# A nanobody against a PAS domain-containing protein

An arginine, set in a loop just ahead of a β-strand, marks one edge of the binding site on this PAS domain-containing protein from Bilateria. The binder is a nanobody, and both chains are numbered sequentially, without an antibody numbering scheme. All structures and binding outcomes here are computed predictions, not measurements.

Target sequence: MPRLRCRRKFVIANARVENCAIIFCNDGFCHMCGYSRAEIMQKPCTCNFLYGPDTKRLAIAQMAQALLGSEERKVEINLYRKDEMAPCQFMFGKNIGLT

Starting nanobody: QVQLQESGGGLVQAGGSLRLSCATSTHLSSNYVMAWFRQAPGKEREFVAVLFLSDGSTDYANSVKNRFTISRDNAKNTVYLQMNSLKPEDTAVYYCAAFRGSAGNIIIVGIANWGQGTQVTVSS

Here is the predicted structure of the unmutated complex.
Amino acid sequence: MPRLRCRRKFVIANARVENCAIIFCNDGFCHMCGYSRAEIMQKPCTCNFLYGPDTKRLAIAQMAQALLGSEERKVEINLYRKDEMAPCQFMFGKNIGLT
Amino acid sequence: QVQLQESGGGLVQAGGSLRLSCATSTHLSSNYVMAWFRQAPGKEREFVAVLFLSDGSTDYANSVKNRFTISRDNAKNTVYLQMNSLKPEDTAVYYCAAFRGSAGNIIIVGIANWGQGTQVTVSS
């Protein structure tokens, strides 16, 4: 049954710890960016290891604001696969985590 | 904001089973994702299982694969974690989390709304 062929790319972070450290990333995310799960875990949820020359500063600021904000947002940003020079466009979403 | 309440933890001998429950304050629409995490003393919180409500697909941490099952009762606002063949290394506080999927090709979720969790203790 191909219903488990997931196009989803997930990163889940713990917002209660410093740097909003990544505590889960699925296989879809790993395959898309070319990094292993081990290379991604515990890094900041901003995923700054994916930035490159065409990653716009405004998009970085918008992503950081979305990760800190209280509402669900979409941010388009150019990020780079491991060892590649050409960017891929990403769209980030944020779920609201309220206390 | 969805409120979550974990329950079903306890003390169990190695090889035993427990079923954890995560009750939600409201019915969650199909665009929600449910997950279980756990945290042992002195360790970082780690992923256990995820259930996508949209299509019922699941995924598990390798350390619990084939022993744990995440499921949902469609008639109730409850998600379960069935834990079989428990080992002392499964000892932890277990937390559930719920979040909405988004329209992006990547979903990044910072979970801040952690409940108190439910303690699972597995004795040898």

At the outset, the binder's CDR2 meets that arginine, target Arg8, through Phe52, Ser54 and Asp55. CDR3 pairs backbone to backbone with target Lys9, Val11, Ala13 and Gly93, while its Ile106 and Ile108 rest on hydrophobic surface. Each variant mutates the working design, the best nanobody so far, and is compared with it.

## CDR3 and the target strand

Aspartate in place of Ser54, glutamine in place of Ile107 and isoleucine in place of Asn113 leave the predicted stability of the complex about unchanged. Asp54 forms a salt bridge with target Arg8. Gln107 keeps its backbone pairing and trades packing on target Phe10 for a hydrogen bond to Arg8. Binder Trp114 loses target Asn14, which may offset these gains.

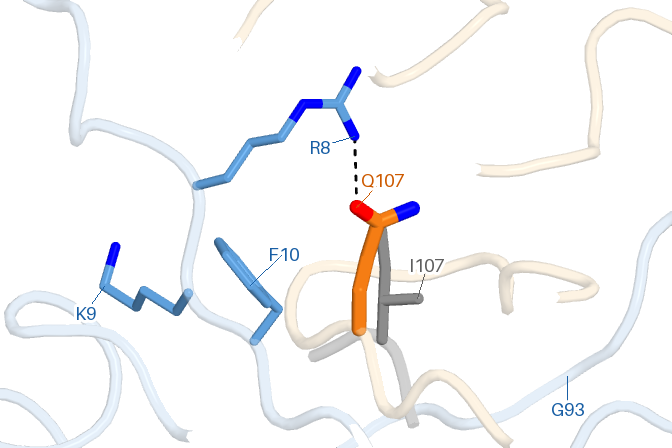
Glutamine in place of Ile107 near target Arg8, Lys9 and Phe10, with the old side chain gray, the new one orange and target residues blue. Each close-up shows one of several predicted models, with close polar atoms joined by dashes; the text counts only contacts that most of the models share.

Glutamate in place of Arg100, with leucine in place of Val109, is predicted to make an equally good binder. The salt bridge to target Glu72 disappears, but the backbone bond to Asn95 survives, and Leu109 adds packing on target Ile12. The bridge may therefore be dispensable.

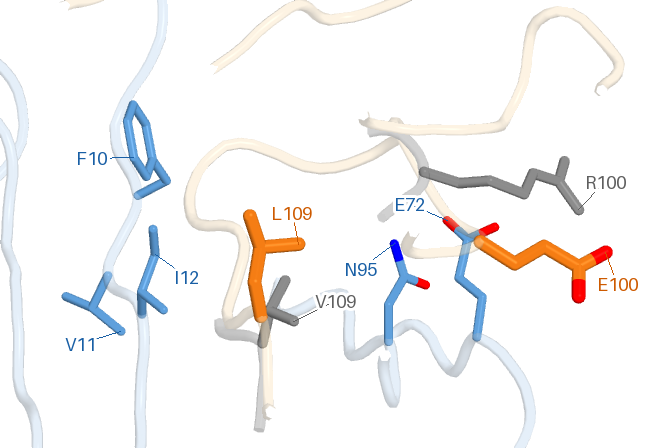
Leucine in place of Val109 and glutamate in place of Arg100, with target Ile12, Glu72 and Asn95.

For serine in place of Ile107 and glutamine in place of Ala112, the prediction is better binding. Ser107 retains the backbone pairing and the contact with target Phe10, while Gln112 exchanges a backbone bond to target Arg16 for packing on Ala15. Binder Val2, Leu4 and Tyr32 also engage target Leu98 and Thr99. The broader interface may explain the gain, though neither mutation is isolated. Both enter the working design.

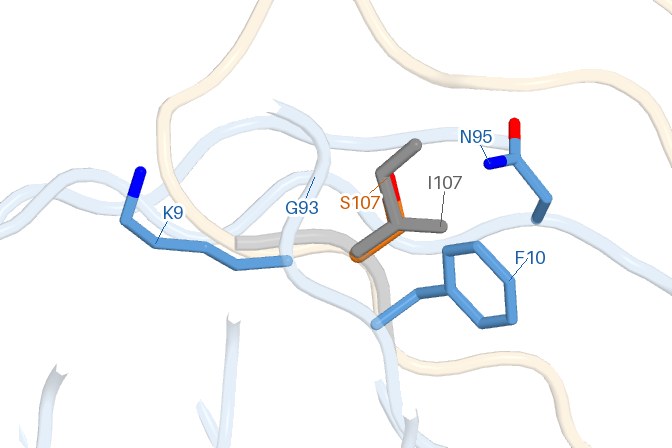
Serine in place of Ile107, with target Lys9, Phe10 and Asn95.

All told, the variant with glutamate in place of Asp55 and isoleucine in place of both Ser107 and Val109 is expected to bind more weakly. Glu55 still bridges to target Arg8, and both isoleucines keep their strand pairing. However, the pose shifts, separating binder Leu4 from target Thr99 and binder Phe99 from target Phe10.

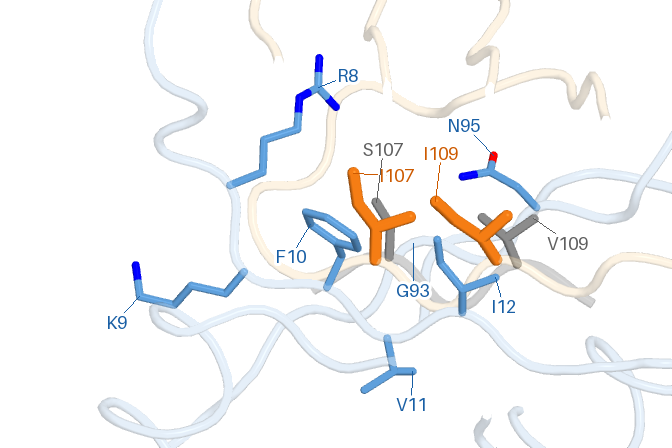
Isoleucine in place of Ser107 and Val109, with target Arg8, Phe10 and Ile12.

Serine in place of Ala103 and isoleucine in place of Ser107 produce looser predicted binding. Residue 103 only grazes the target, and residue 107 keeps the same partners, so local contacts explain little. Farther along, binder Val109 leaves target Asn95, and Trp114 loses a backbone bond to target Thr99.

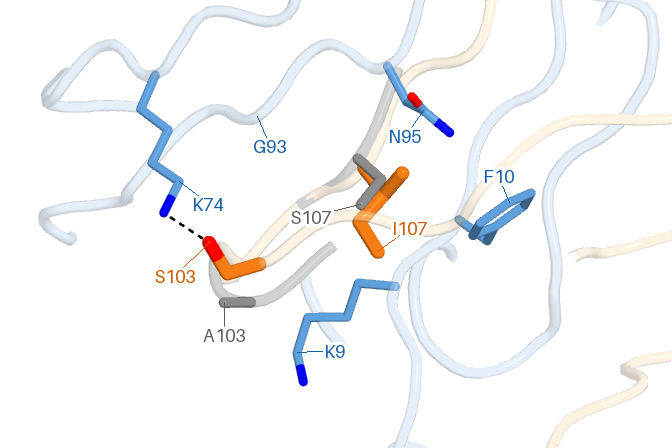
Isoleucine in place of Ser107 and serine in place of Ala103, with target Lys9, Phe10 and Lys74.

## The flanks of the site

With alanine in place of Ser54 and glycine in place of Asn113, the nanobody should bind less avidly. Alanine lacks the hydroxyl that bonds to target Arg8. Gly113 gives up a backbone bond to target Thr99, which binder Leu4 and Trp114 also release, so both flanks lose contacts.

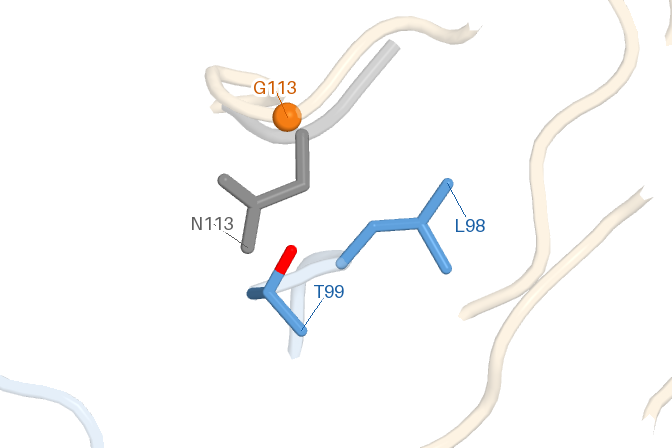
Glycine in place of Asn113, with target Leu98 and Thr99.

Arginine in place of Ser54, leucine in place of Gly104 and proline in place of Asn113 greatly destabilize the modelled complex. Leu104 gains packing around target Met91, but Arg54 brings a positive charge close to target Arg8. Proline, which has no amide hydrogen, makes no lasting contact, and nearby Ile111 loses its bond to target Ala15. Repulsion and a disturbed backbone plausibly combine.

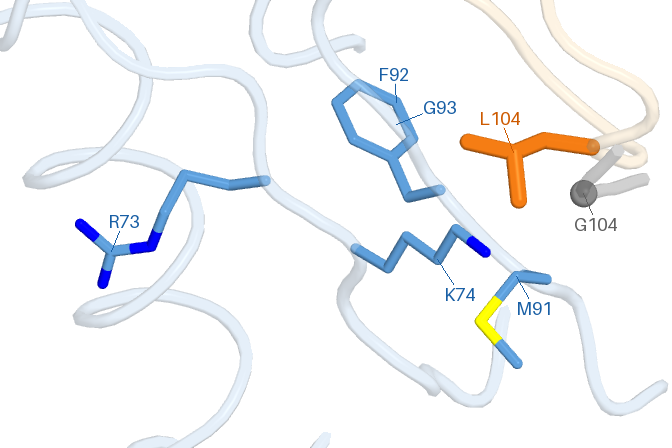
Leucine in place of Gly104, with target Lys74, Met91 and Gly93.

Tyrosine in place of Ser57, lysine in place of Thr58 and methionine in place of Arg100 are predicted to make a poorer binder. Tyr57 lies against target Arg8, but Lys58 loses a backbone bond to target Arg3. Met100 packs against target Asn95 and Ile96 without arginine's salt bridge or backbone bond. The pose shifts, and binder Ala98 unpairs from target Leu98.

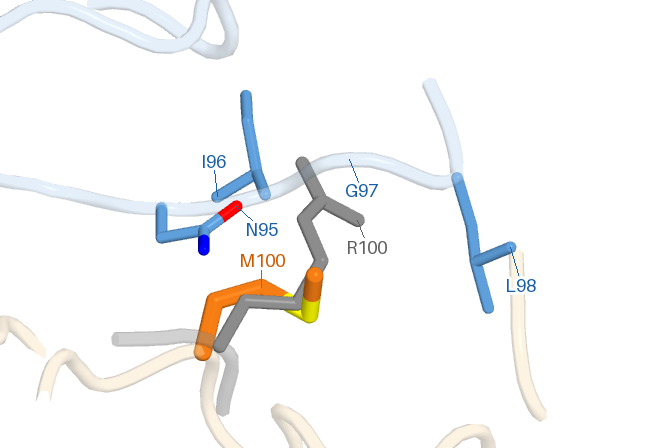
Methionine in place of Arg100, with the old binder laid onto the new pose beside target Asn95 and Ile96.

## The side chains of CDR3

For serine in place of Ile108 and glutamate in place of Ile111, the prediction is worse binding. Ile108 had covered target Cys45, Leu67 and Phe92, and Ile111 had covered Ile12 and Thr99. Both positions lose this packing and their backbone bonds as the pose moves. Polar side chains appear ill suited to these largely hydrophobic surfaces.

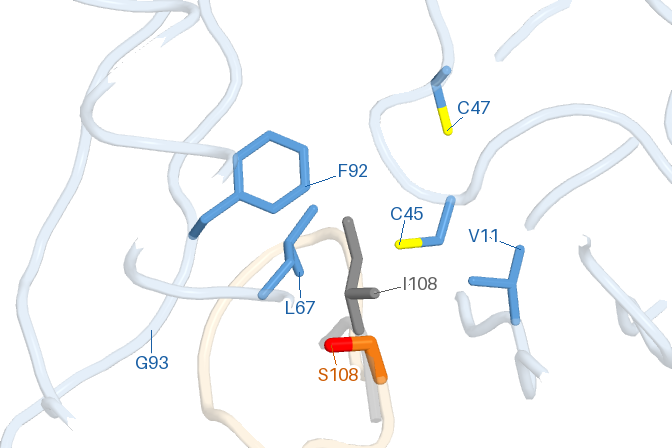
Serine in place of Ile108, with target Cys45, Leu67 and Phe92.

Overall, threonine in place of Ser57, valine in place of Asn105 and tyrosine in place of Ser107 give weaker expected binding. Thr57 remains peripheral, and Tyr107 keeps its pairing while leaning toward target Gly93 and Asn95. Val105 replaces a backbone bond to target Met91 with packing, and Trp114 loses its bond to target Thr99. The new packing may not repay these losses.

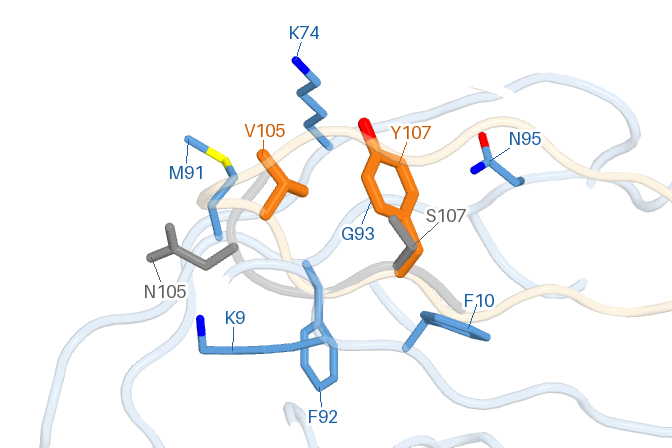
Tyrosine in place of Ser107 and valine in place of Asn105, with target Met91, Gly93 and Asn95.

Threonine in place of Gln112 and arginine in place of Asn113 loosen predicted binding. The shorter threonine only brushes target Ala15, and residues 113 and 114 both lose their backbone bonds to target Thr99, suggesting that the base of CDR3 is less well held.

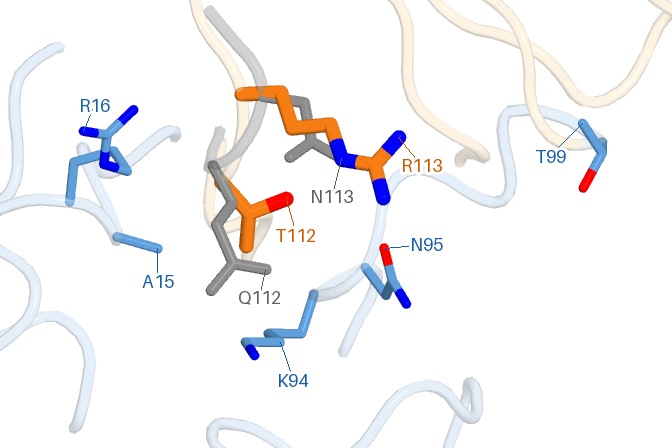
Threonine in place of Gln112 and arginine in place of Asn113, with target Ala15, Arg16 and Thr99.

With isoleucine in place of Ala98, alanine in place of Gly101 and glutamine in place of Gly104, the nanobody should bind about as avidly as before. Ile98 loses target Leu98, while Ala101 makes only glancing contacts. Gln104 gains packing on target Lys74 and Gly93, perhaps balancing the loss.

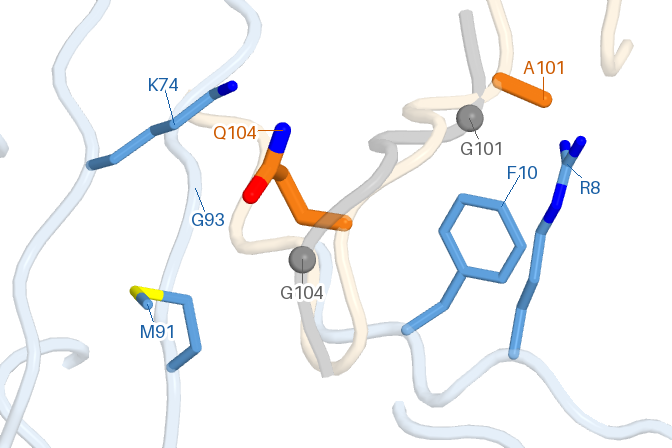
Glutamine in place of Gly104 and alanine in place of Gly101, with target Arg8, Phe10 and Lys74.

Lysine in place of Arg100, leucine in place of Gly101 and isoleucine in place of Val109 stabilize the modelled complex. Lys100 drops the bridge to target Glu72 but keeps the backbone bond to Asn95. Leu101 now covers target Arg8 and Phe10, and Ile109 reaches Ile12. Added hydrophobic packing is a likely cause, although larger residues at 109 brought no gain in earlier combinations. All three mutations enter the working design.

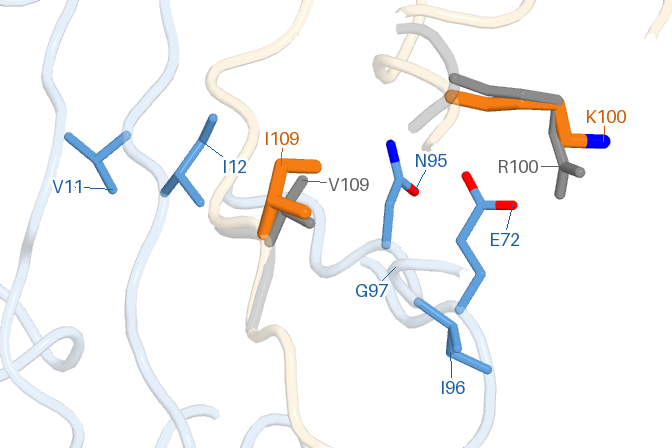
Isoleucine in place of Val109 and lysine in place of Arg100, with target Ile12, Glu72 and Asn95.

## Where CDR3 meets CDR2

Isoleucine in place of Ser107, serine in place of Ile108 and phenylalanine in place of Ile111 are predicted to leave a poorer binder. The loop slips by about one residue: Ile107 takes the patch held by Ile106, and Ser108 inherits the pairing with target Lys9 and Val11. Phe111 moves to target Cys45 and Leu67. In this shifted pose, binder Phe52, Ser54 and Asp55 all lose target Arg8.

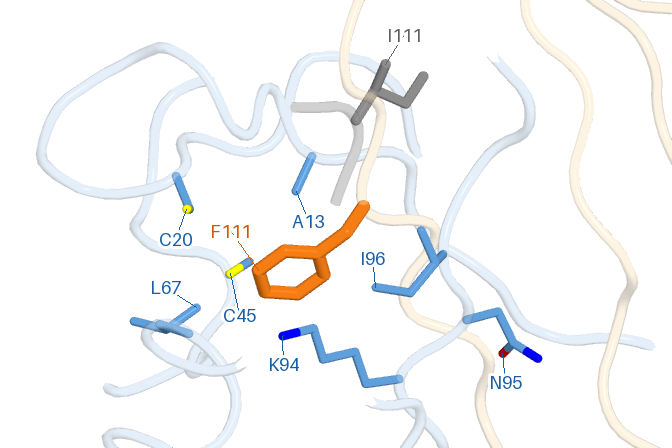
Phenylalanine in place of Ile111, with target Cys20, Cys45, Leu67 and Lys94.

For aspartate in place of Ser54, isoleucine in place of Ser107 and phenylalanine in place of Ile111, the prediction is far worse binding. Asp54 bridges to target Arg8, but Ile107 unpairs from target Lys9, and Phe111 from Ala13 and Ala15. Binder Phe99 also leaves target Phe10 and Ile12. The added bulk may prevent close strand pairing.

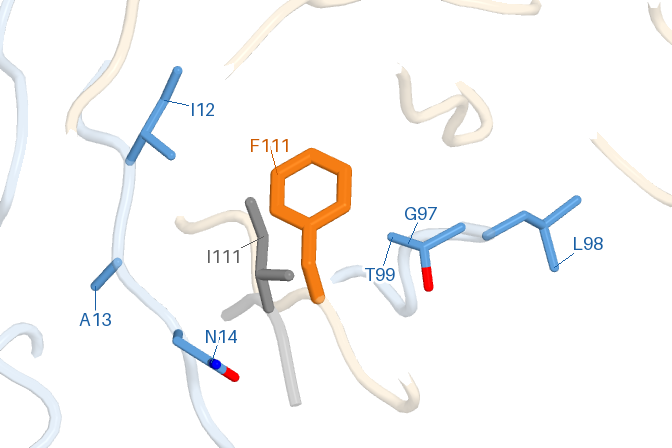
Phenylalanine in place of Ile111, with target Ile12, Ala13 and Asn14.

Taken together, leucine in place of Tyr32, phenylalanine in place of Asp55 and isoleucine in place of Asn113 weaken expected binding. Leu32 in CDR1 loses target Leu98, and Ile113 loses Thr99. Uncharged Phe55 cannot bridge to target Arg8 and settles on target Leu4, while binder Phe52 and Ser54 also release the arginine.

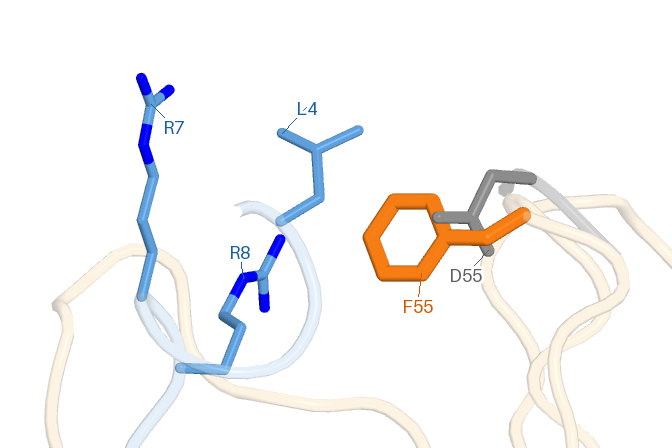
Phenylalanine in place of Asp55, with target Leu4, Arg7 and Arg8.

Glutamate in place of Asp55 and arginine in place of Ser102 produce roughly equivalent predicted binding. Glu55 preserves the bridge to target Arg8, and Arg102 adds one to target Glu72. The lack of a gain again suggests that pairing with Glu72 matters little.

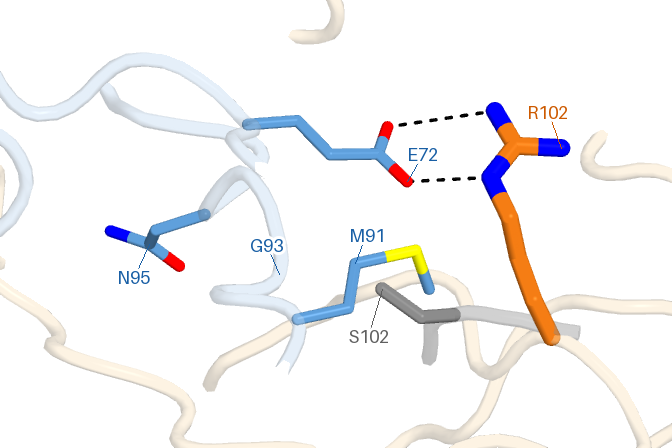
Arginine in place of Ser102, with target Glu72, Gly93 and Asn95.

## The interface as a whole

The best design carries Lys100, Leu101, Ser107, Ile109 and Gln112. It is predicted to bind far better than the starting nanobody, and its interface is modelled with confidence.

Final nanobody: QVQLQESGGGLVQAGGSLRLSCATSTHLSSNYVMAWFRQAPGKEREFVAVLFLSDGSTDYANSVKNRFTISRDNAKNTVYLQMNSLKPEDTAVYYCAAFKLSAGNISIIGIQNWGQGTQVTVSS

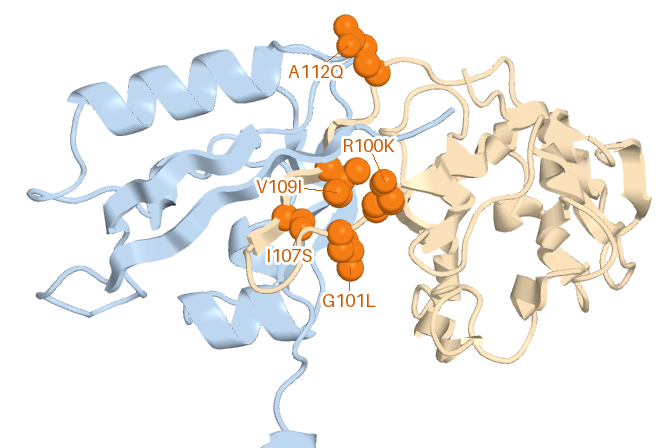
The final complex, with the target pale blue, the binder pale orange and side chains that differ from the start as orange spheres.

Because mutations come in groups, the preferences at single positions are inferences. Above all, the predictions favor a CDR3 whose backbone pairs with target Lys9 to Ala15 on one side and Met91 to Asn95 on the other. Aliphatic side chains carry the packing: binder Ile106 on target Phe29, Met32 and Phe90, Ile108 on Cys45, Leu67 and Phe92, Ile109 and Ile111 on Ile12, and Leu101 on Arg8 and Phe10. A small serine is favored at binder position 107.

On the flanks, the predictions favor a hydrogen-bonding serine at binder position 54 and an acid at 55 for target Arg8, glutamine at 112 for Ala15, and Tyr32 and Asn113 for target Leu98 and Thr99. A salt bridge to target Glu72 appears optional. They disfavor combinations that put a positive charge at binder position 54, a polar residue at 108, a charged or aromatic one at 111, or proline at 113.